Scientist: An asparagine on one of the target's helices sits among the residues of the nanobody's CDR3 loop. The target is an archaeal ubiquitin-like domain-containing protein.

Its sequence is: MTEFNIVIIQTTSGKEITMAVEPEFTIQSVLEVLMENLQLKDRFILSTEDNKILEPTLTIQDAGLTEGAKLLLIPDPTGGSA

The starting nanobody is: QVQLQESGGGLVQAGDSLRLSCTTSGSISSFEVMGWFRQAPGEEREFGASIDSGGSTKYADSVKGRFTISRDNAKNTVYLQMNSLKAEDTAVYYCAARRTRYIIDPDNFSYWGQGTQVTVSS

The predicted pose of the binder on its target:
Amino acid sequence: MTEFNIVIIQTTSGKEITMAVEPEFTIQSVLEVLMENLQLKDRFILSTEDNKILEPTLTIQDAGLTEGAKLLLIPDPTGGSA
Amino acid sequence: QVQLQESGGGLVQAGDSLRLSCTTSGSISSFEVMGWFRQAPGEEREFGASIDSGGSTKYADSVKGRFTISRDNAKNTVYLQMNSLKAEDTAVYYCAARRTRYIIDPDNFSYWGQGTQVTVSS
């Protein structure tokens, strides 16, 4: 059984969201689920509680996240334009 | 834009049956979970029933055994069959949907209908 729960703190509202994740999920996949579920229009990033930004290409396992990890969902200050 | 449209509400007598329908403007198969909530006057909205894409159902204790949720993917519709209705079932009934199974909070749904009134007289 590899699925476990993490907690996402939506910094714009203070809302806490519990997600089931697997070690092989990418941070980008987690962001896509959150943005669709919360119907977010702008780009967002995930960081740890100590403000370490998680690169979208990392997996949950690469980022060292385990059961009950708390991540911050933060608006991307760059806006995401290329 | 996805829209949910409830229908089938109305005034019935205690002991009667009623079937609610919720039709989606897009393909229902794009939703992992659909459900029904209800809100009586002056009360908080409460969970009634849900069904996932695999057909697994959940029910609130207050309706278990009397209500049945089902889905018809060909018609993009979810149904709530309500049997043995009681005055306590009087409420506005809301259809709700979520696209992902990975958000696991029980009351975190993204899409909501406008509600349909069900009134059960004694």
């Amino acid at each position: 059984m590899t699925e476990f729960n993490i907690v996402i703190i939506q910094t714009t509202s203070g809302k806490e969201i519990t997600m089931a994740v697997e070690p092989e999920f990418t941070i980008q996949s987690v962001l896509e689920v959150l943005m669709e579920n919360l119907q977010l229009k702008d780009r967002f990033i995930l960081s740890t509680e100590d403000n370490k930004i998680l690169e979208p290409t990392l997996t949950i396992q690469d980022a060292g996240l385990t059961e009950g990890a708390k991540l911050l969902l933060i608006p991307d200050p760059t806006g995401g334009s290329a | 834009q996805v829209q949910l449209q409830e229908s089938g509400g109305g005034l019935v007598q205690a002991g009667d049956s009623l079937r609610l329908s919720c039709t989606t403007s897009g393909s229902i198969s794009s939703f992992e979970v659909m459900g029904w909530f209800r809100q009586a006057p002056g009360e908080e909205r409460e969970f009634g029933a849900s069904i996932d894409s695999g057909g697994s159902t959940k029910y609130a204790d207050s309706v278990k055994g009397r209500f049945t949720i089902s889905r018809d993917n060909a018609k993009n519709t979810v149904y709530l069959q309500m049997n043995s209705l009681k005055a306590e079932d009087t409420a506005v009934y809301y259809c709700a949907a979520r696209r992902t199974r990975y958000i696991i909070d029980p009351d975190n749904f993204s899409y909501w209908g406008q509600g349909t009134q069900v009134t059960v007289s004694s």

How do they meet?

Colleague: Every structure and outcome here is a computed prediction, with no assay behind it. Numbering is sequential along each chain, not by an antibody scheme; the residues we discuss from 98 upward belong to the binder's CDR3, and lower numbers to the target.

That asparagine, N37, hydrogen-bonds with the binder's N108 and S110. Y102 and I104 form backbone hydrogen bonds with A20 and T18 on a target strand, while I103 lies between strand and helix. R101 makes salt bridges to E3 and E22. Each variant is compared with the template, the best design so far.

Scientist: What happens with Y102N and S110N?

Colleague: The pair is expected to hurt, so the starting design stays. Y102 rests against the target's M19, A20 and F25, and S110 hydrogen-bonds to N37's side chain and backbone. The variant has no reliable pose. Losing the aromatic surface could matter, but the mutations can't be separated.

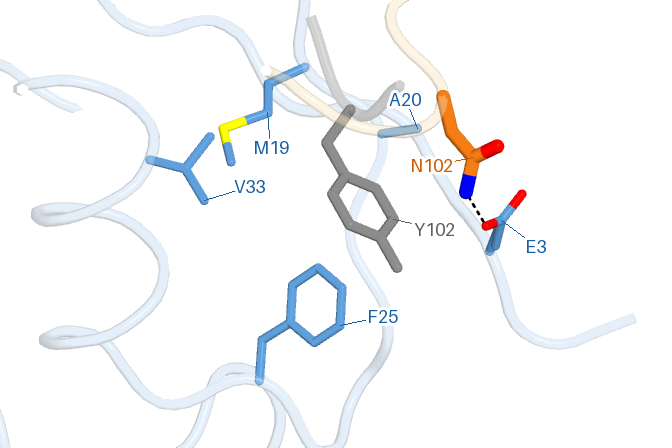
Y102N near the target's M19, A20 and F25, with the old side chain gray, the new one orange and target residues blue. In every panel, a dashed line is a polar contact in that particular model; the text goes by what most predictions agree on, which may be fewer bonds.

Scientist: And S110P alone?

Colleague: It is computed to be favorable and becomes the template. Proline trades serine's hydrogen bonds for packing against the target's N37 and Q39, and I104 gains contact with M19 and A20. Its ring restricts the backbone, so it may hold the loop in a suitable shape.

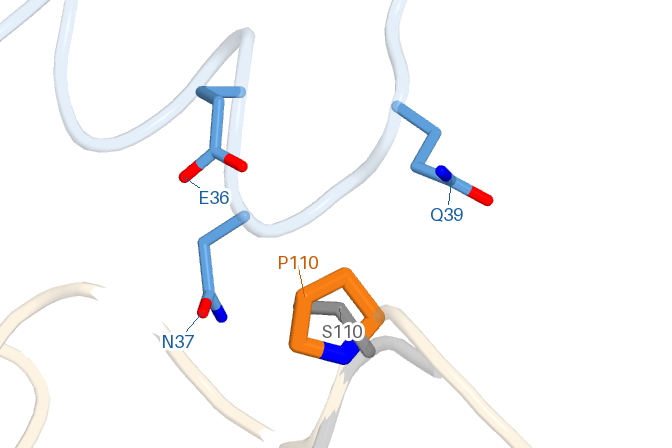
S110P beside the target's E36, N37 and Q39.

Scientist: What about I104T with P110A?

Colleague: The calculation disfavors them, and neither is kept. Threonine retains the backbone bond to the target's T18 and adds another hydrogen bond there, but loses isoleucine's packing on T18, M19 and A20. Alanine touches N37 but not Q39. Y102 gains contact with M19, apparently too little to compensate.

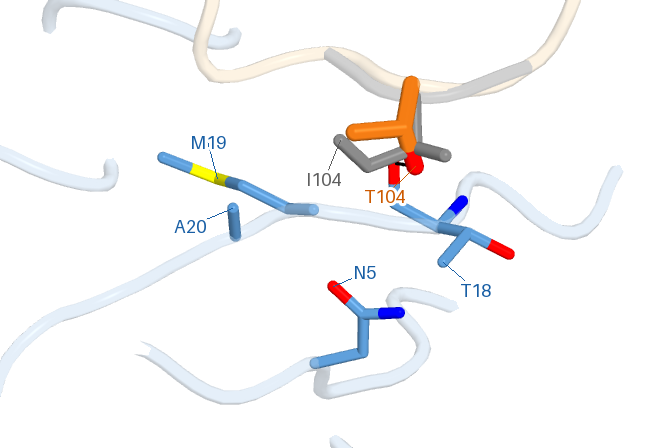
I104T with the target's T18, M19 and A20.

Scientist: How do D105E and P110K fare?

Colleague: They are expected to hurt badly. D105 lies against the target's I17 and T18 and hydrogen-bonds to T18's backbone, while P110 meets N37 and Q39. Both replacements are longer and more flexible, but without a trustworthy pose I can't say which causes trouble.

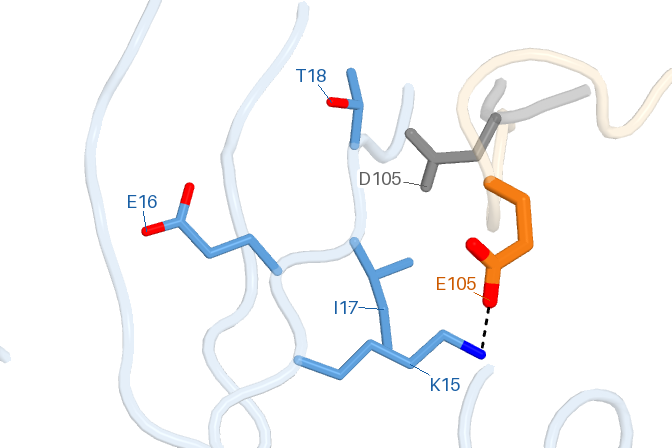
D105E near the target's K15, E16, I17 and T18.

Scientist: And I104K with N108V?

Colleague: This variant is strongly favored by the calculation and becomes the template. Lysine keeps the backbone bond and packing at the target's T18, gives up M19 and A20, and reaches E3 for a salt bridge. Valine packs against N37 where asparagine made a hydrogen bond. Elsewhere, Y102 gains a hydrogen bond to E22 and T100 eases off V33. A positive charge suits this acidic patch, though either mutation could supply the benefit.

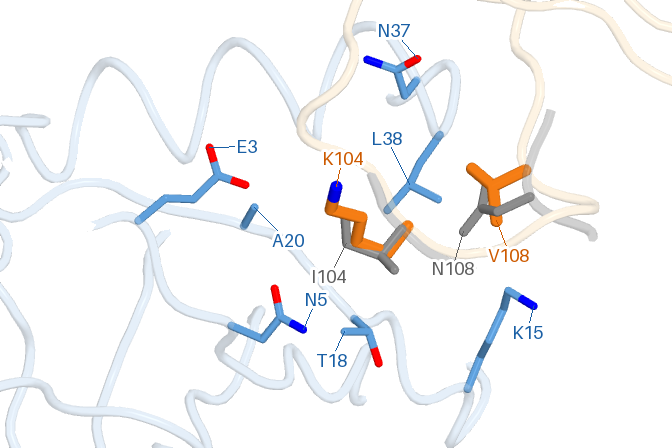
I104K and N108V with target residues including E3, T18 and N37.

Scientist: What do R99Y and K104T do?

Colleague: Together they are computed to be unfavorable. R99's salt bridge to the target's E36 gives way to a glancing tyrosine contact. Threonine hydrogen-bonds with T18's backbone but loses the bridge to E3. R98 also leaves N37, and I103 leaves M19. Removing positive charges opposite glutamates is a plausible cause.

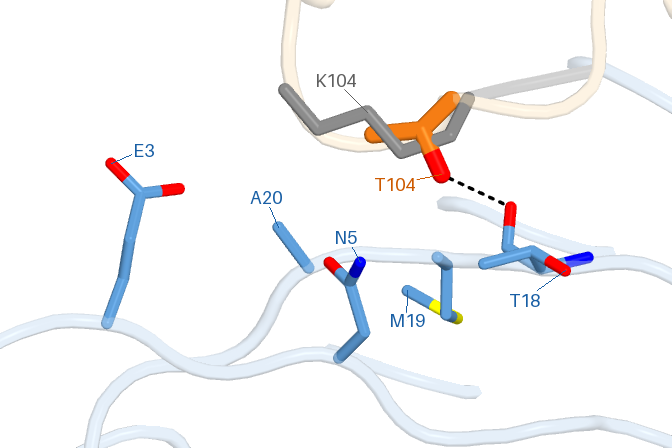
K104T near the target's E3, T18 and A20.

Scientist: What about Y102F with D107Y?

Colleague: The predicted effect is neutral, and the template stays. Phenylalanine preserves the backbone bond to the target's A20 and the packing on A20 and F25, but lacks the hydroxyl that reaches E22. Neither residue at 107 holds a steady contact, and D105 loses I17 and T18. The ring seems more important than its hydroxyl.

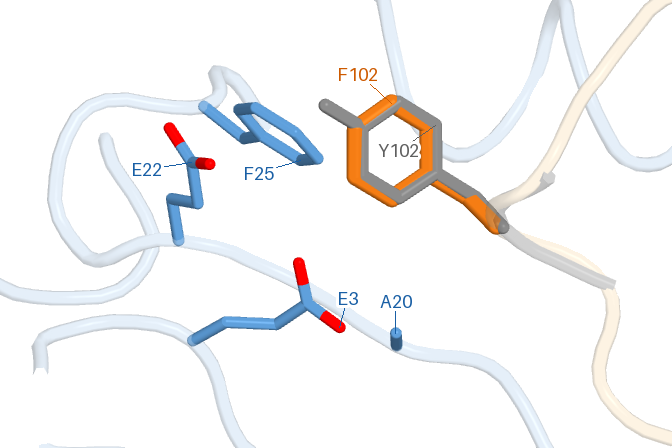
Y102F with the target's A20, E22 and F25.

Scientist: And R99K with Y102D?

Colleague: The calculation heavily disfavors that pair, and no dependable pose emerges. Lysine keeps the charge with which R99 engages the target's E36, though with shorter reach. Aspartate removes the ring from A20 and F25 and would put a negative charge near E3 and E22. I suspect the aspartate, but it isn't isolated.

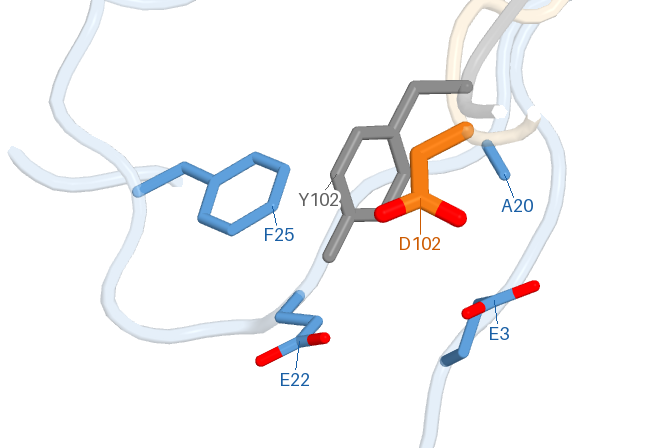
Y102D overlaid on the template's pose, near the target's E3, A20, E22 and F25.

Scientist: How about I103T and F109Y?

Colleague: They are computed to be very unfavorable. I103 nestles among the target's I17, M19, V33 and N37, whereas F109 only grazes N37. The variant's placement is uncertain. A smaller, polar threonine would poorly fill that largely hydrophobic groove, although the tyrosine may contribute too.

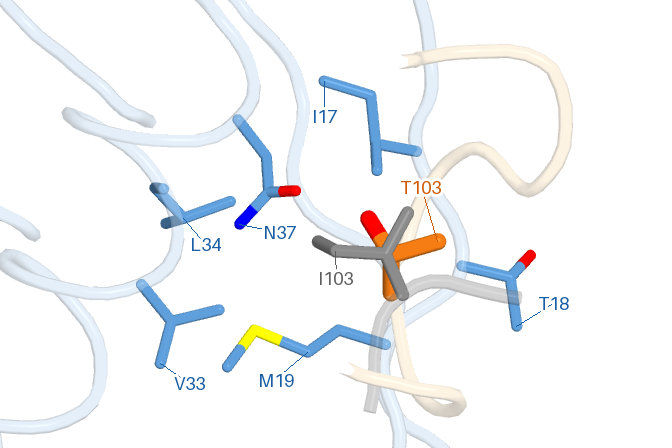
I103T overlaid on the template's pose, among the target's I17, M19, V33 and N37.

Scientist: What comes of T100F with K104Q?

Colleague: This is expected to hurt considerably. T100 only brushes the target's V33 and N37, while phenylalanine packs against V33 and E36. Glutamine keeps T18 and touches M19, but loses the E3 salt bridge. R99 adds packing on E36 and Y102 on M19, yet R98 and V108 leave N37, and Y102 loses E22. The new packing apparently can't offset the lost charge and disturbed contacts.

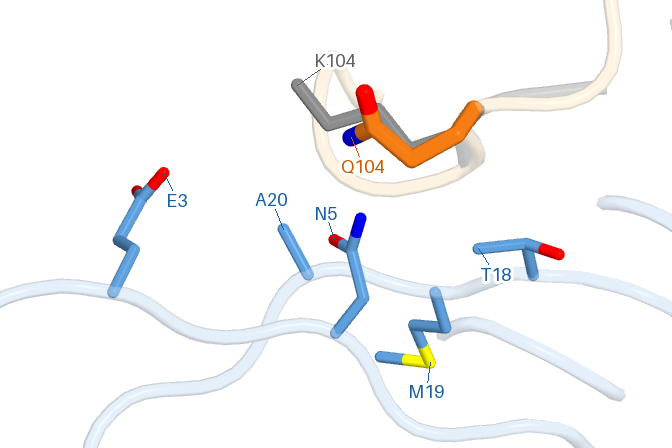
K104Q with the target's E3, T18 and M19.

Scientist: And R101K with Y111T?

Colleague: They are strongly disfavored by the calculation. R101 bridges the target's E3 and E22, and Y111 both hydrogen-bonds to and lies against E36. Neither replacement holds a stable contact. Lysine keeps the charge, so arginine's reach and broad guanidinium group may matter, but losing the tyrosine could also explain the result.

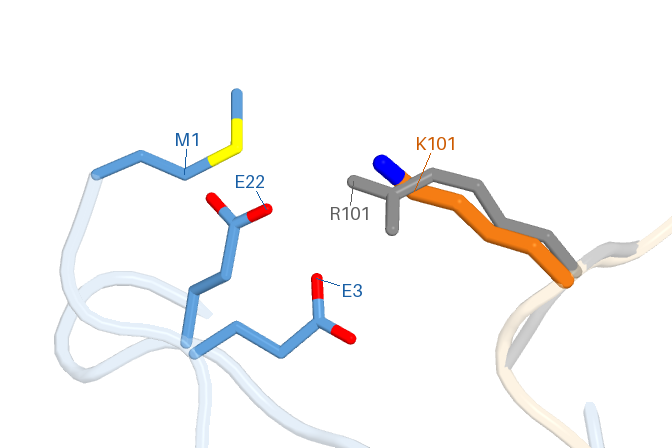
R101K near the target's M1, E3 and E22.

Scientist: What about Y102F with D107T?

Colleague: They are expected to make little difference, and aren't adopted. Phenylalanine again keeps the target's A20 and F25 while losing E22. Threonine adds a hydrogen bond to K15 where aspartate had no lasting contact, but D105 loses I17 and T18. These changes may cancel, or each may be minor.

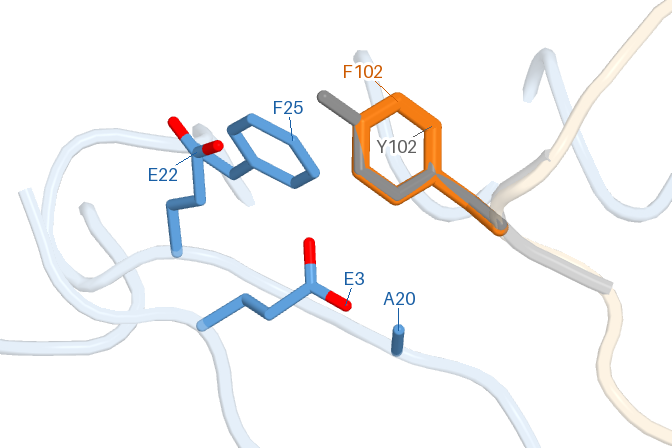
Y102F beside the target's E3, A20, E22 and F25.

Scientist: And F109M alone?

Colleague: The calculation is essentially indifferent, so F109 stays. Both side chains merely skim the target's N37, which suggests little direct role at the interface and room for another large hydrophobic residue.

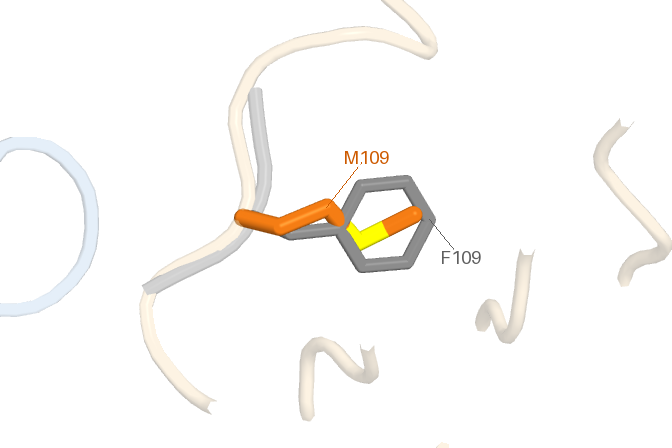
F109M, with no target residue close enough to be drawn.

Scientist: What does P110K do by itself?

Colleague: It is computed to be highly unfavorable. Proline's fit against the target's N37 and Q39 gives way to no convincing pose. A long, charged side chain may be awkward here, or the loop may need the ring's restraint. This mutation could by itself account for the earlier result with D105E.

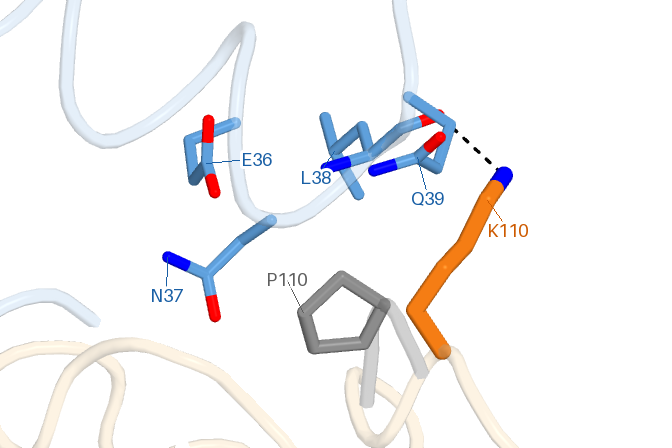
P110K near the target's E36, N37, L38 and Q39.

Scientist: How do T100R and R101N fare?

Colleague: The calculation disfavors them by a wide margin and settles on no pose. The arginine effectively shifts from beside the target's E3 and E22 to a position skirting V33 and N37. Net charge is unchanged, so its placement may matter, or position 100 may not accommodate the bulk.

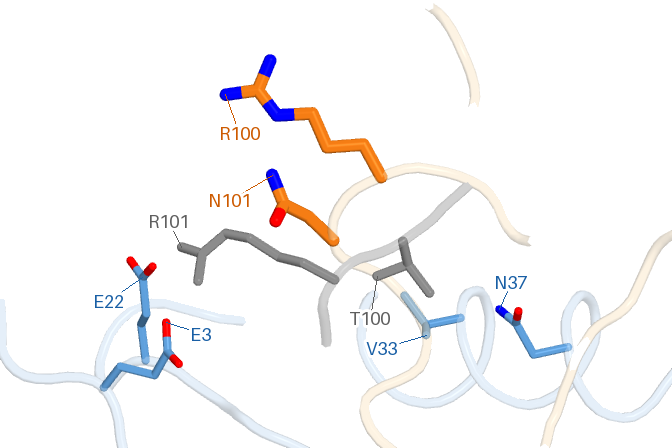
T100R and R101N overlaid on the template's pose, with the target's E3, E22, V33 and N37.

Scientist: And Y102N with I103V?

Colleague: These are expected to hurt greatly, leaving no reliable pose. Asparagine removes the ring that covers the target's A20 and F25, while valine shortens the side chain in the groove by I17, M19 and V33. Both reduce nonpolar surface, so I can't blame either alone.

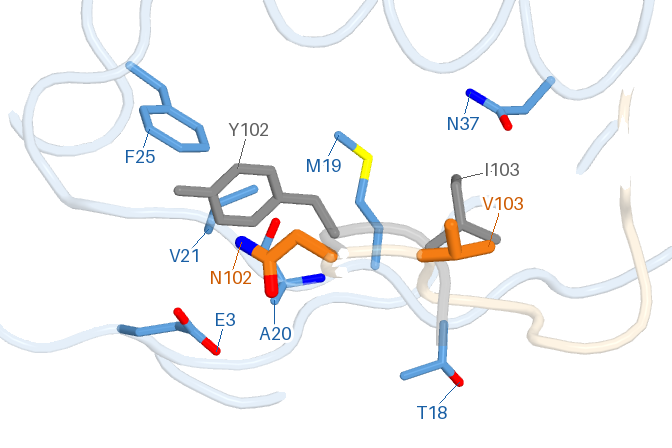
Y102N and I103V overlaid on the template's pose, near the target's M19, A20, F25 and N37.

Scientist: What about P110Q?

Colleague: Glutamine is sharply disfavored by the calculation. It could in principle hydrogen-bond with the target's N37 or Q39, where proline packs, yet no clear pose results. Since it is neutral, lysine's charge is unlikely to be the whole problem at this position.

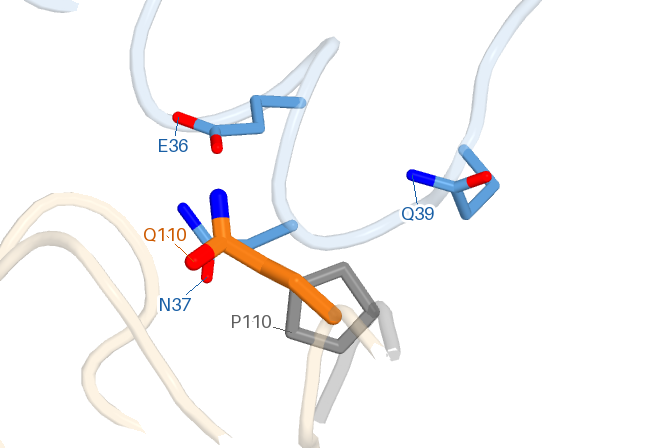
P110Q overlaid on the template's pose, beside the target's E36, N37 and Q39.

Scientist: And P110L?

Colleague: It too is computed to be very unfavorable, with no credible pose to replace proline's contacts at the target's N37 and Q39. Nonpolar character alone seems insufficient. Serine, alanine and proline all occur in designs with a defined pose, whereas asparagine, lysine, glutamine and leucine do not. I infer that the position needs something compact, with proline adding rigidity.

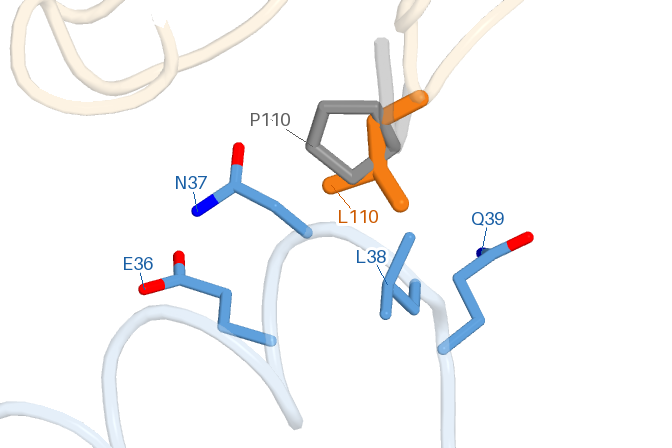
P110L near the target's E36, N37, L38 and Q39.

Scientist: Which design comes out best overall?

Colleague: The one carrying S110P, I104K and N108V. It is strongly favored over the start by the calculation, although its predicted interface is only moderately confident.

Its sequence is: QVQLQESGGGLVQAGDSLRLSCTTSGSISSFEVMGWFRQAPGEEREFGASIDSGGSTKYADSVKGRFTISRDNAKNTVYLQMNSLKAEDTAVYYCAARRTRYIKDPDVFPYWGQGTQVTVSS

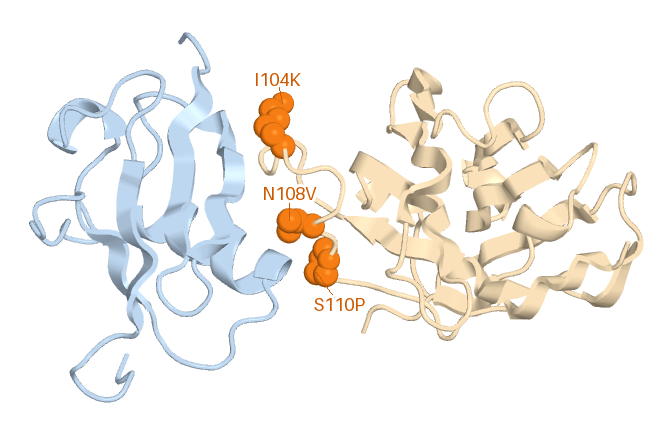
The final complex, with the target pale blue, the binder pale orange and the side chains that differ from the start as orange spheres.

Scientist: So what does this target want from a binder?

Colleague: The predictions favor a CDR3 that pairs its backbone with the target's T18 and A20, places an aromatic ring at 102 against A20 and F25, and fills the groove by I17, M19 and V33 with isoleucine at 103. Around that core they favor positive charges facing glutamates: R101 toward E3 and E22, K104 toward E3, and R99 toward E36, which Y111 also engages. Near the target's N37 they favor compact packing from V108 and P110. Binder positions 107 and 109 look more tolerant.

The predictions argue against small polar residues at 102 or 103, removing those positive charges, and bulk at 100 or 110. Most of this rests on paired mutations; the most direct computed evidence is for proline at 110, and against lysine, glutamine or leucine in its place.